The target was Pathogenicity locus.

Target sequence: MRIPGVGKSIAHDLMNIGYHSVDDLKGEDPEEMYSKLCVFQGGHVDRCVLYVFRCAVYFSENEVHDPELLKWWNWKD

Starting antibody Fv, with VH and VL each numbered sequentially: VH: QVQLQQWGAGLLKPSETLSLTCAVYGGSGSIPEWSWIRQPPGKGLEWIGEILQSGSTKYNPSLKSRVTMSVDTSKNQFSLKVSSVTAADTAVYFCARVDELTGAMDVWGKGTTVTVSS VL: QSVLTQPPSASGTPGQRVSISCSGSSSFSRHMDVWWYQQLPGTAPKLLIFDDDERPSGVPDRFSGSKSGTSASLAISGLRSEDEADYYCAAELFSEESVVFGTGTKVTVL

Computed backbone of the complex, before any changes:
Amino acid sequence: MRIPGVGKSIAHDLMNIGYHSVDDLKGEDPEEMYSKLCVFQGGHVDRCVLYVFRCAVYFSENEVHDPELLKWWNWKD
Amino acid sequence: QVQLQQWGAGLLKPSETLSLTCAVYGGSGSIPEWSWIRQPPGKGLEWIGEILQSGSTKYNPSLKSRVTMSVDTSKNQFSLKVSSVTAADTAVYFCARVDELTGAMDVWGKGTTVTVSS
Amino acid sequence: QSVLTQPPSASGTPGQRVSISCSGSSSFSRHMDVWWYQQLPGTAPKLLIFDDDERPSGVPDRFSGSKSGTSASLAISGLRSEDEADYYCAAELFSEESVVFGTGTKVTVL
Repeated sequence: MRIPGVGKSIAHDLMNIGYHSVDDLKGEDPEEMYSKLCVFQGGHVDRCVLYVFRCAVYFSENEVHDPELLKWWNWKD
Repeated sequence: QVQLQQWGAGLLKPSETLSLTCAVYGGSGSIPEWSWIRQPPGKGLEWIGEILQSGSTKYNPSLKSRVTMSVDTSKNQFSLKVSSVTAADTAVYFCARVDELTGAMDVWGKGTTVTVSS
Repeated sequence: QSVLTQPPSASGTPGQRVSISCSGSSSFSRHMDVWWYQQLPGTAPKLLIFDDDERPSGVPDRFSGSKSGTSASLAISGLRSEDEADYYCAAELFSEESVVFGTGTKVTVL
């Protein structure tokens, strides 16, 4: 599974919370994904991981992408 | 395959503006992302920033006030300007292609030596 | 200031294994991916490892990367004289939204 901003560590995190393919991300809520990861790890997770999740869901839901929206930092609050 | 050629003035006086250009050769289609990196003599690599084909930029916070990058899509060229140079800006400057998925700098120019006189 | 710390030097004899560490301060997260670059004397850097442990086409499998927690490592097995170079790790720091290179390691083949 190769998604912009999702390297090996975050890909492993996604698998641990139940996401094993790009298609599994379609329609998912990044806030819920982030919450699941916090529960799985038993504590706080760097908030930038939420921004990576927002980017990943966008990537999965679209066939054509805006290059700006492939940058995780453009998904900050 | 994709090759990068770079050029620009190599000798500057303090307070002048450094200006370098990088051109893309030997590839198909446009390249979505580019970066500039510098290396002072005998020292390590310092990331200067990146630019998307759209013109959107992101700069090293320590240099941001003096750095401007631009892209000329009609010529397949991208440029770096560093204003108000001092001796601390003496370095070899590299342009590089950035892989959109991994963020890796996977093709590098050969470098341009810039010396700021005292 | 955020820094990726590497040992300044490492050495070995031909055929040996050399390892180079790369560790960050408070800004280096286990979620960040690490790249490694090789710079032969007088040349531009060349991508050696991306995504912590992946090799681009053309990079021999005697180069390997790994990452554990906030620390990453590059290993060179079967050391050869042509491996004498400077090696840099790099990562994208979440807190600064920038790419930072490590301090660099000069590898010497004895």

Every structure and outcome here reflects a computer prediction of the interface, not a laboratory measurement.

## VL E54D

VL E54, in CDR-L2, lay against target K8 and formed a salt bridge with it. Shortening it to aspartate left the modelled interface essentially unchanged, so the starting design remained the current lead. D54 lost the packing but kept the salt bridge, suggesting that side-chain length mattered little here.

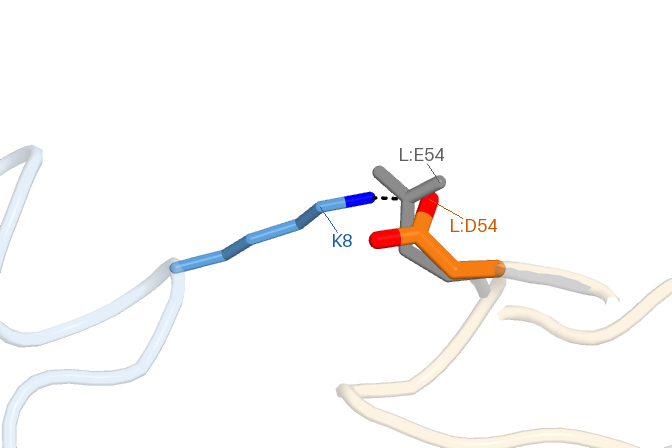
VL E54D beside target K8, with the old side chain in gray, the new one in orange and target residues in blue. The close-ups each come from a single predicted structure, whose polar contacts are dashed; a bond that most other predictions lack is treated as absent in the text.

## VH K58I

In CDR-H2, VH K58 rested against target W73. With isoleucine there, the modelled interface deteriorated sharply. No reliable pose emerged, but a short, branched side chain may be unable to lie along the ring as lysine can.

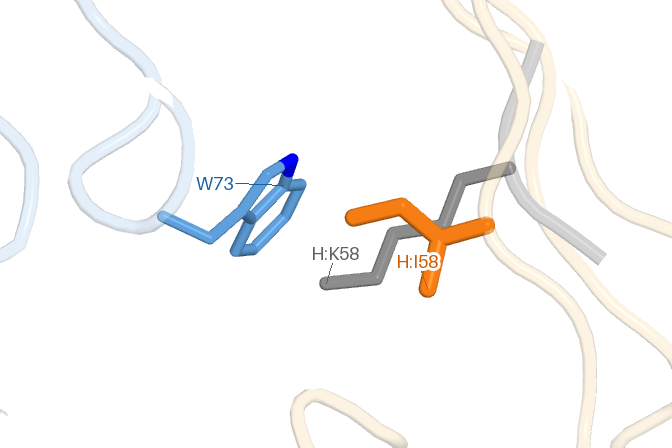
VH K58I beside target W73.

## VL F94H

VL F94, in CDR-L3, touched target D46, C48 and W72. The modelled interface deteriorated when histidine replaced it. H94 still met C48 and W72 but not D46, and its more polar ring probably suited this largely hydrophobic patch less well.

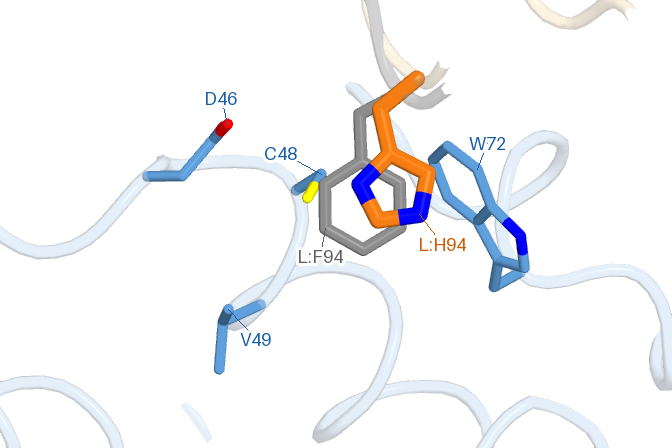
VL F94H with target D46, C48, V49 and W72.

## VL F94N

The next variant exchanged the same phenylalanine for asparagine. The modelled interface deteriorated severely, and the antibody could not be placed with confidence. A small polar amide was likely a poor partner for target C48 and W72.

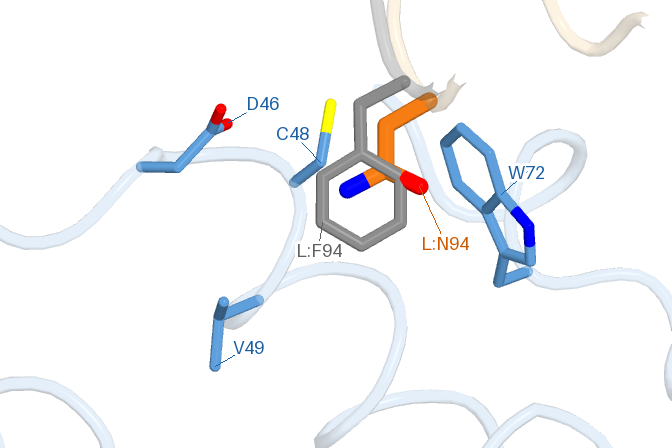
VL F94N laid onto the earlier design's pose, with target D46, C48, V49 and W72.

## VH E50L and VL F94I

Leucine replaced VH E50, a CDR-H2 residue touching target W73, while isoleucine replaced VL F94. The modelled interface held steady, and neither substitution was kept. VH L50 still touched W73, and VL I94 met C48 and W72, just as histidine had. This hints that hydrophobicity mattered more at VL 94 than reaching D46, although the paired substitution clouds the comparison.

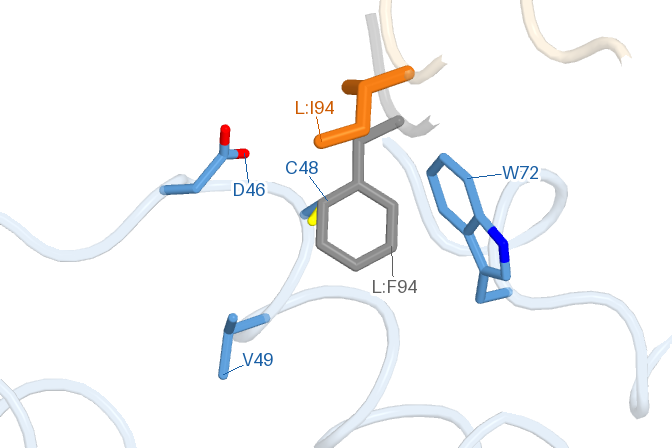
VL F94I with target D46, C48, V49 and W72.

## VH L52R

VH L52, in CDR-H2, sat against target E68. Arginine in its place made the modelled interface deteriorate steeply. Despite offering a charge complementary to E68, it gave no trustworthy pose, perhaps because of its length or the nearby positive charge of target K71.

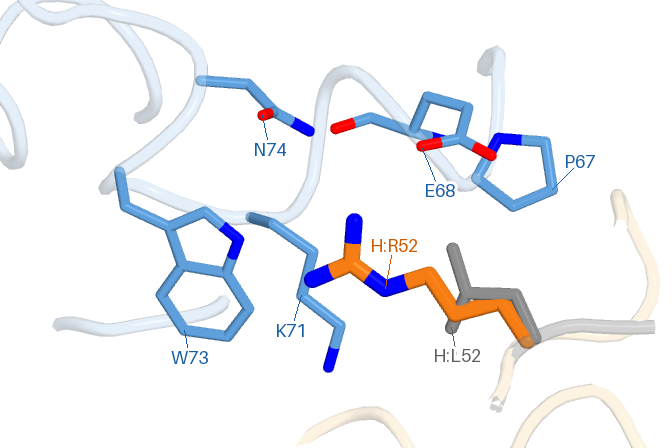
VH L52R laid onto the earlier design's pose, with target P67, E68, K71, W73 and N74.

## VH S54H

In the same loop, VH S54 hydrogen-bonded to target E68. On switching to histidine, the modelled interface deteriorated greatly. The pose was uncertain, but the ring may have been too bulky for a site that accommodated a small hydroxyl.

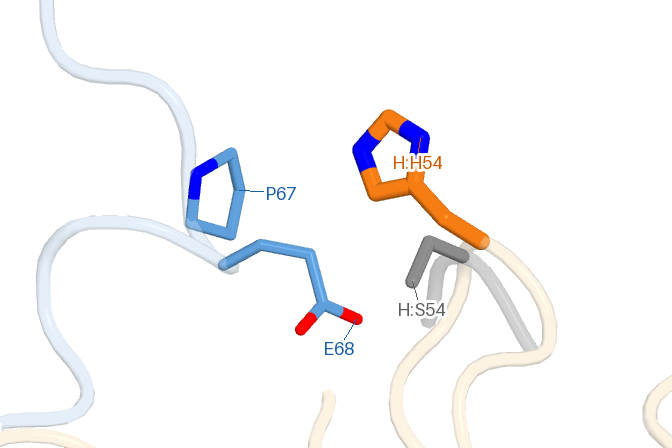
VH S54H beside target P67 and E68.

## VL H31R

VL H31, in CDR-L1, touched target I10 and V49 and hydrogen-bonded to D13. With arginine, the modelled interface improved, and this variant became the current lead.

R31 lay along target S9 and I10, formed a salt bridge with D13 and hydrogen-bonded to Q41. Its charge and reach probably explain the gain. Elsewhere, VH L52 and S54 gained packing against target K71 and E68 respectively, while VL D33 lost its hydrogen bond to target G7 and VL E92 its contact with target W73.

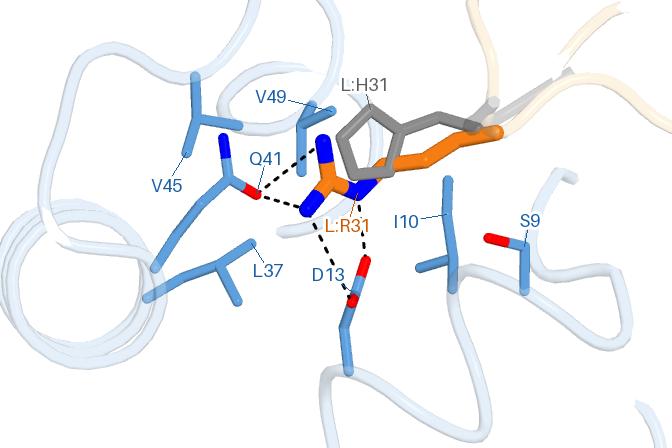
VL H31R among target residues including S9, I10, D13 and Q41.

## VH L101S

VH L101, in CDR-H3, touched target P4 and made a backbone hydrogen bond to R2. The modelled interface deteriorated with serine at this position. The backbone bond survived but the P4 contact vanished, suggesting that the hydrophobic side chain made its own contribution.

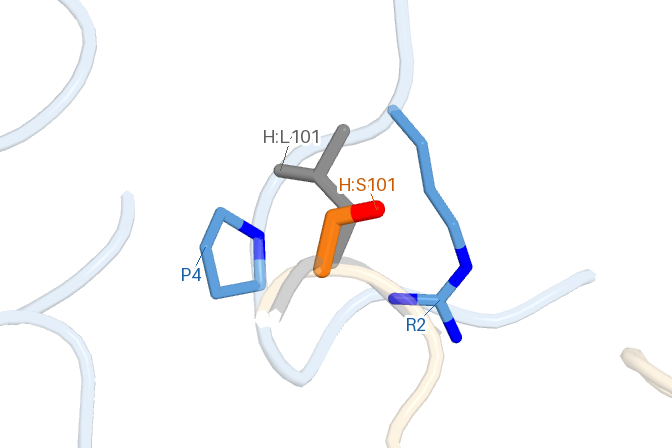
VH L101S beside target R2 and P4.

## VL R31S

Serine next replaced VL R31, which had reached target S9, I10, D13 and Q41. The modelled interface deteriorated, so arginine stayed. S31 managed only a hydrogen bond to D13. Contacts also shifted elsewhere, but the result was consistent with a preference for a long, positive side chain.

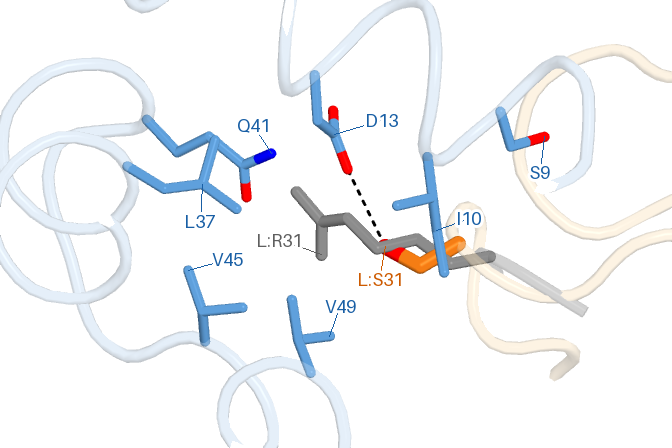
VL R31S among target residues including S9, I10, D13 and Q41.

## VH G103Y

VH G103, in CDR-H3, had no consistent contact with the target. When it became tyrosine, the modelled interface improved, and the substitution joined VL H31R in the current lead.

Y103 nestled among target P4, G5, K71, W72 and W73 and hydrogen-bonded to the backbone of L70 and W72. It apparently filled vacant space, providing both an aromatic surface and polar contacts. That seems to have outweighed the loss of the packing recently gained by VH L52 and S54.

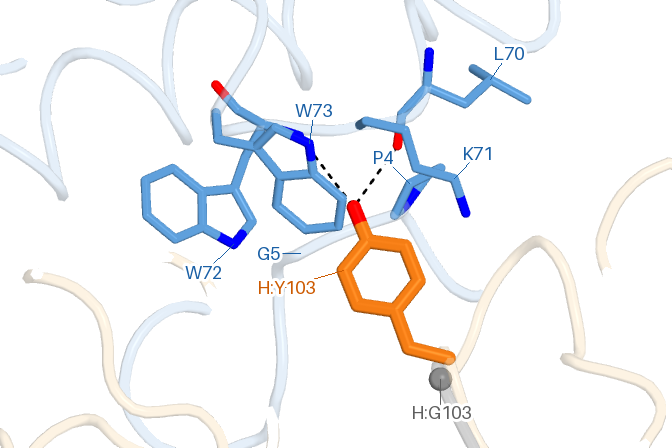
VH G103Y with target P4, G5, L70, K71, W72 and W73.

## VH L52N

VH L52, still resting against target E68, was changed to asparagine. The modelled interface deteriorated sharply, even though N52 hydrogen-bonded to E68. Together with the arginine variant, this suggests that the position favored nonpolar packing despite its charged neighbors.

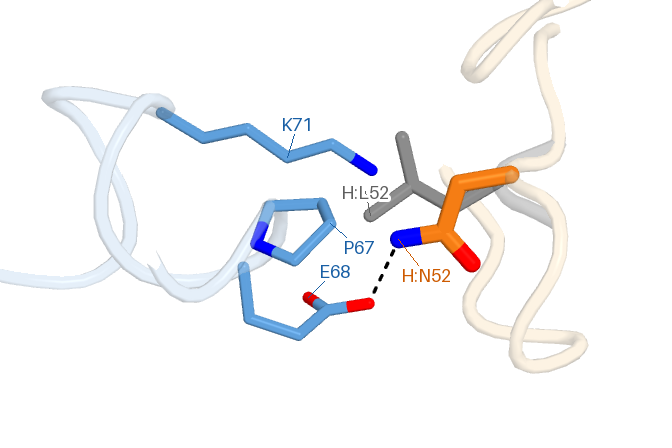
VH L52N beside target P67, E68 and K71.

## VL R31E and VL F94E

Glutamate replaced both VL R31, the salt-bridge partner of target D13, and VL F94, which touched target C48 and W72. The modelled interface deteriorated drastically, leaving no dependable pose. Repulsion from target D13 and D46 is plausible, as is lost hydrophobic packing, but the two substitutions' effects could not be separated.

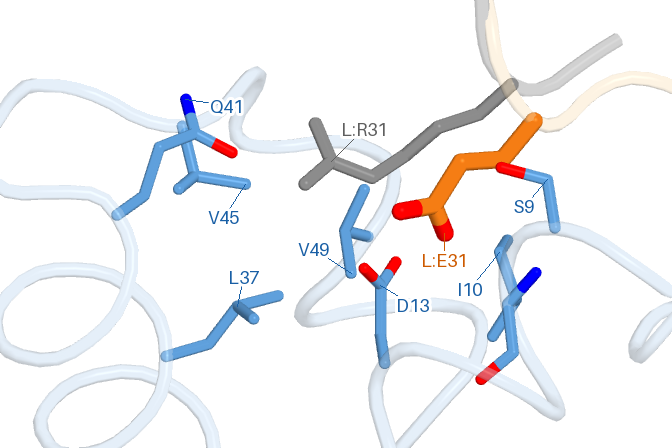
VL R31E laid onto the earlier design's pose, near target S9, I10, D13 and Q41.

## VH E100V

In CDR-H3, VH E100 leaned on target L70. Valine made no appreciable difference to the modelled interface and was not retained. V100 also touched L70, so the charge seemed dispensable, although VH Y103 lost contact with target W73.

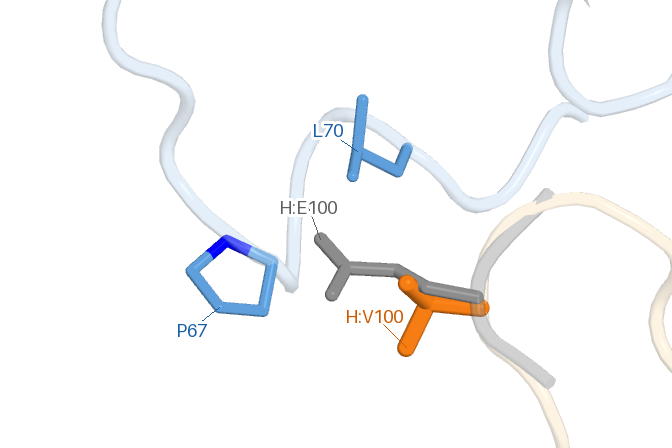
VH E100V beside target P67 and L70.

## VL R30H

In the current lead, VL R30 of CDR-L1 only grazed target S9 and Q41. The modelled interface stayed much the same with histidine, and arginine was kept. H30 merely brushed S9, as might be expected of a position that had become peripheral.

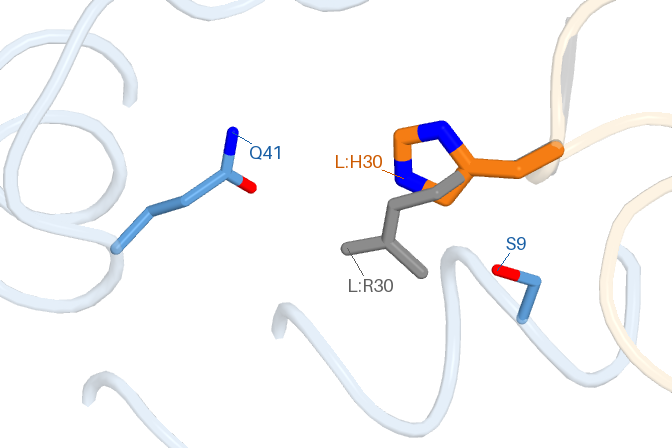
VL R30H beside target S9 and Q41.

## VH S30G

VH S30, in CDR-H1, made no lasting contact with the target. Trimming it to glycine left the modelled interface about level, and the current lead stood. G30 did not engage the target either, which probably explains the indifference.

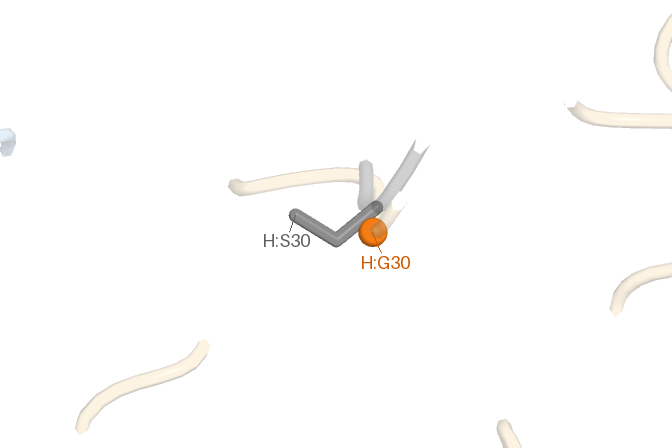
VH S30G, with no target residue close enough to be drawn.

## VH L101F and VL F94W

Phenylalanine replaced VH L101, which by now touched target R2, P4 and F59, and tryptophan replaced VL F94 against target C48 and W72. The modelled interface improved, and both substitutions entered the current lead.

VH F101 kept leucine's contacts, including the backbone hydrogen bond to R2, while VL W94 spread across target D46, C48, V49 and W72. The larger aromatic surfaces may have fitted these patches more fully, but neither substitution was tested alone, so the credit belongs to the pair.

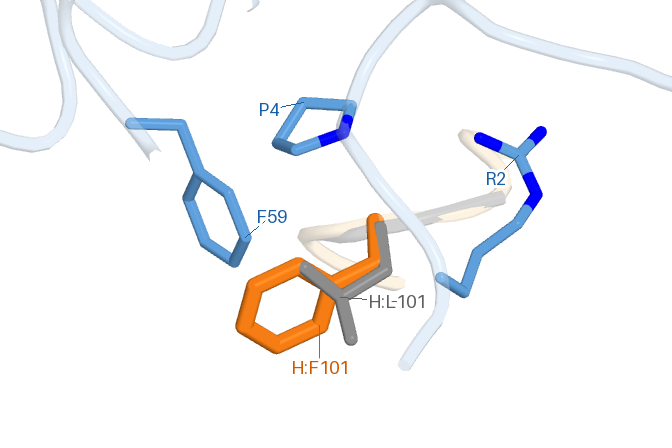
VH L101F with target R2, P4 and F59.

## The resulting design

The best design combined VH L101F and G103Y with VL H31R and F94W. Its modelled interface was confidently predicted and had improved greatly over the start.

Final sequence: VH: QVQLQQWGAGLLKPSETLSLTCAVYGGSGSIPEWSWIRQPPGKGLEWIGEILQSGSTKYNPSLKSRVTMSVDTSKNQFSLKVSSVTAADTAVYFCARVDEFTYAMDVWGKGTTVTVSS VL: QSVLTQPPSASGTPGQRVSISCSGSSSFSRRMDVWWYQQLPGTAPKLLIFDDDERPSGVPDRFSGSKSGTSASLAISGLRSEDEADYYCAAELWSEESVVFGTGTKVTVL

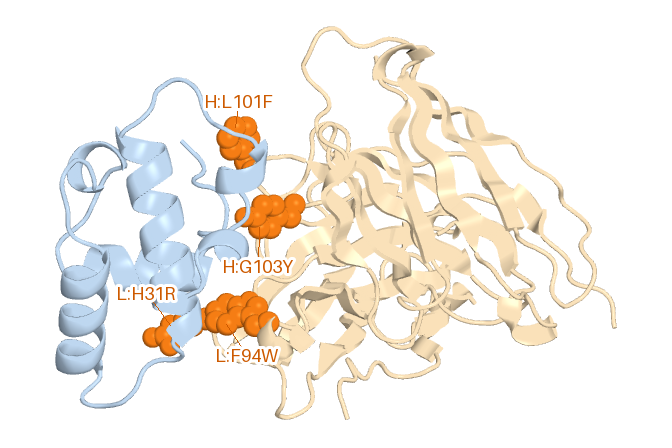
The whole final complex, with the target in pale blue, the binder in pale orange and side chains that differ from the start as orange spheres.

## What this target wants

The predictions favor a long, positive side chain at VL 31, reaching target D13 and Q41, and a tyrosine at VH 103, between target P4, G5, W72 and W73. They also favor large hydrophobic residues at VH 101, against target R2, P4 and F59, and at VL 94, against target C48, V49 and W72. Phenylalanine and tryptophan, respectively, did best as a pair.

In CDR-H2, the predictions support keeping VH L52 and the small hydrogen-bonding VH S54 beside target E68, with VH K58 along target W73. Acidic binder residues also paired with target R2, K8, K71 and K76, though no variant removed those charges. VL 30, VL 54, VH 30 and VH 100 tolerated the substitutions tried, without benefit.

The choices predicted to hurt are polar replacements at VH 52 or VL 94, serine at VH 101 or VL 31, histidine at VH 54, isoleucine at VH 58, and glutamates together at VL 31 and 94. Even beside a charged target residue, a new hydrogen bond may not repay the loss of a well-fitting nonpolar side chain.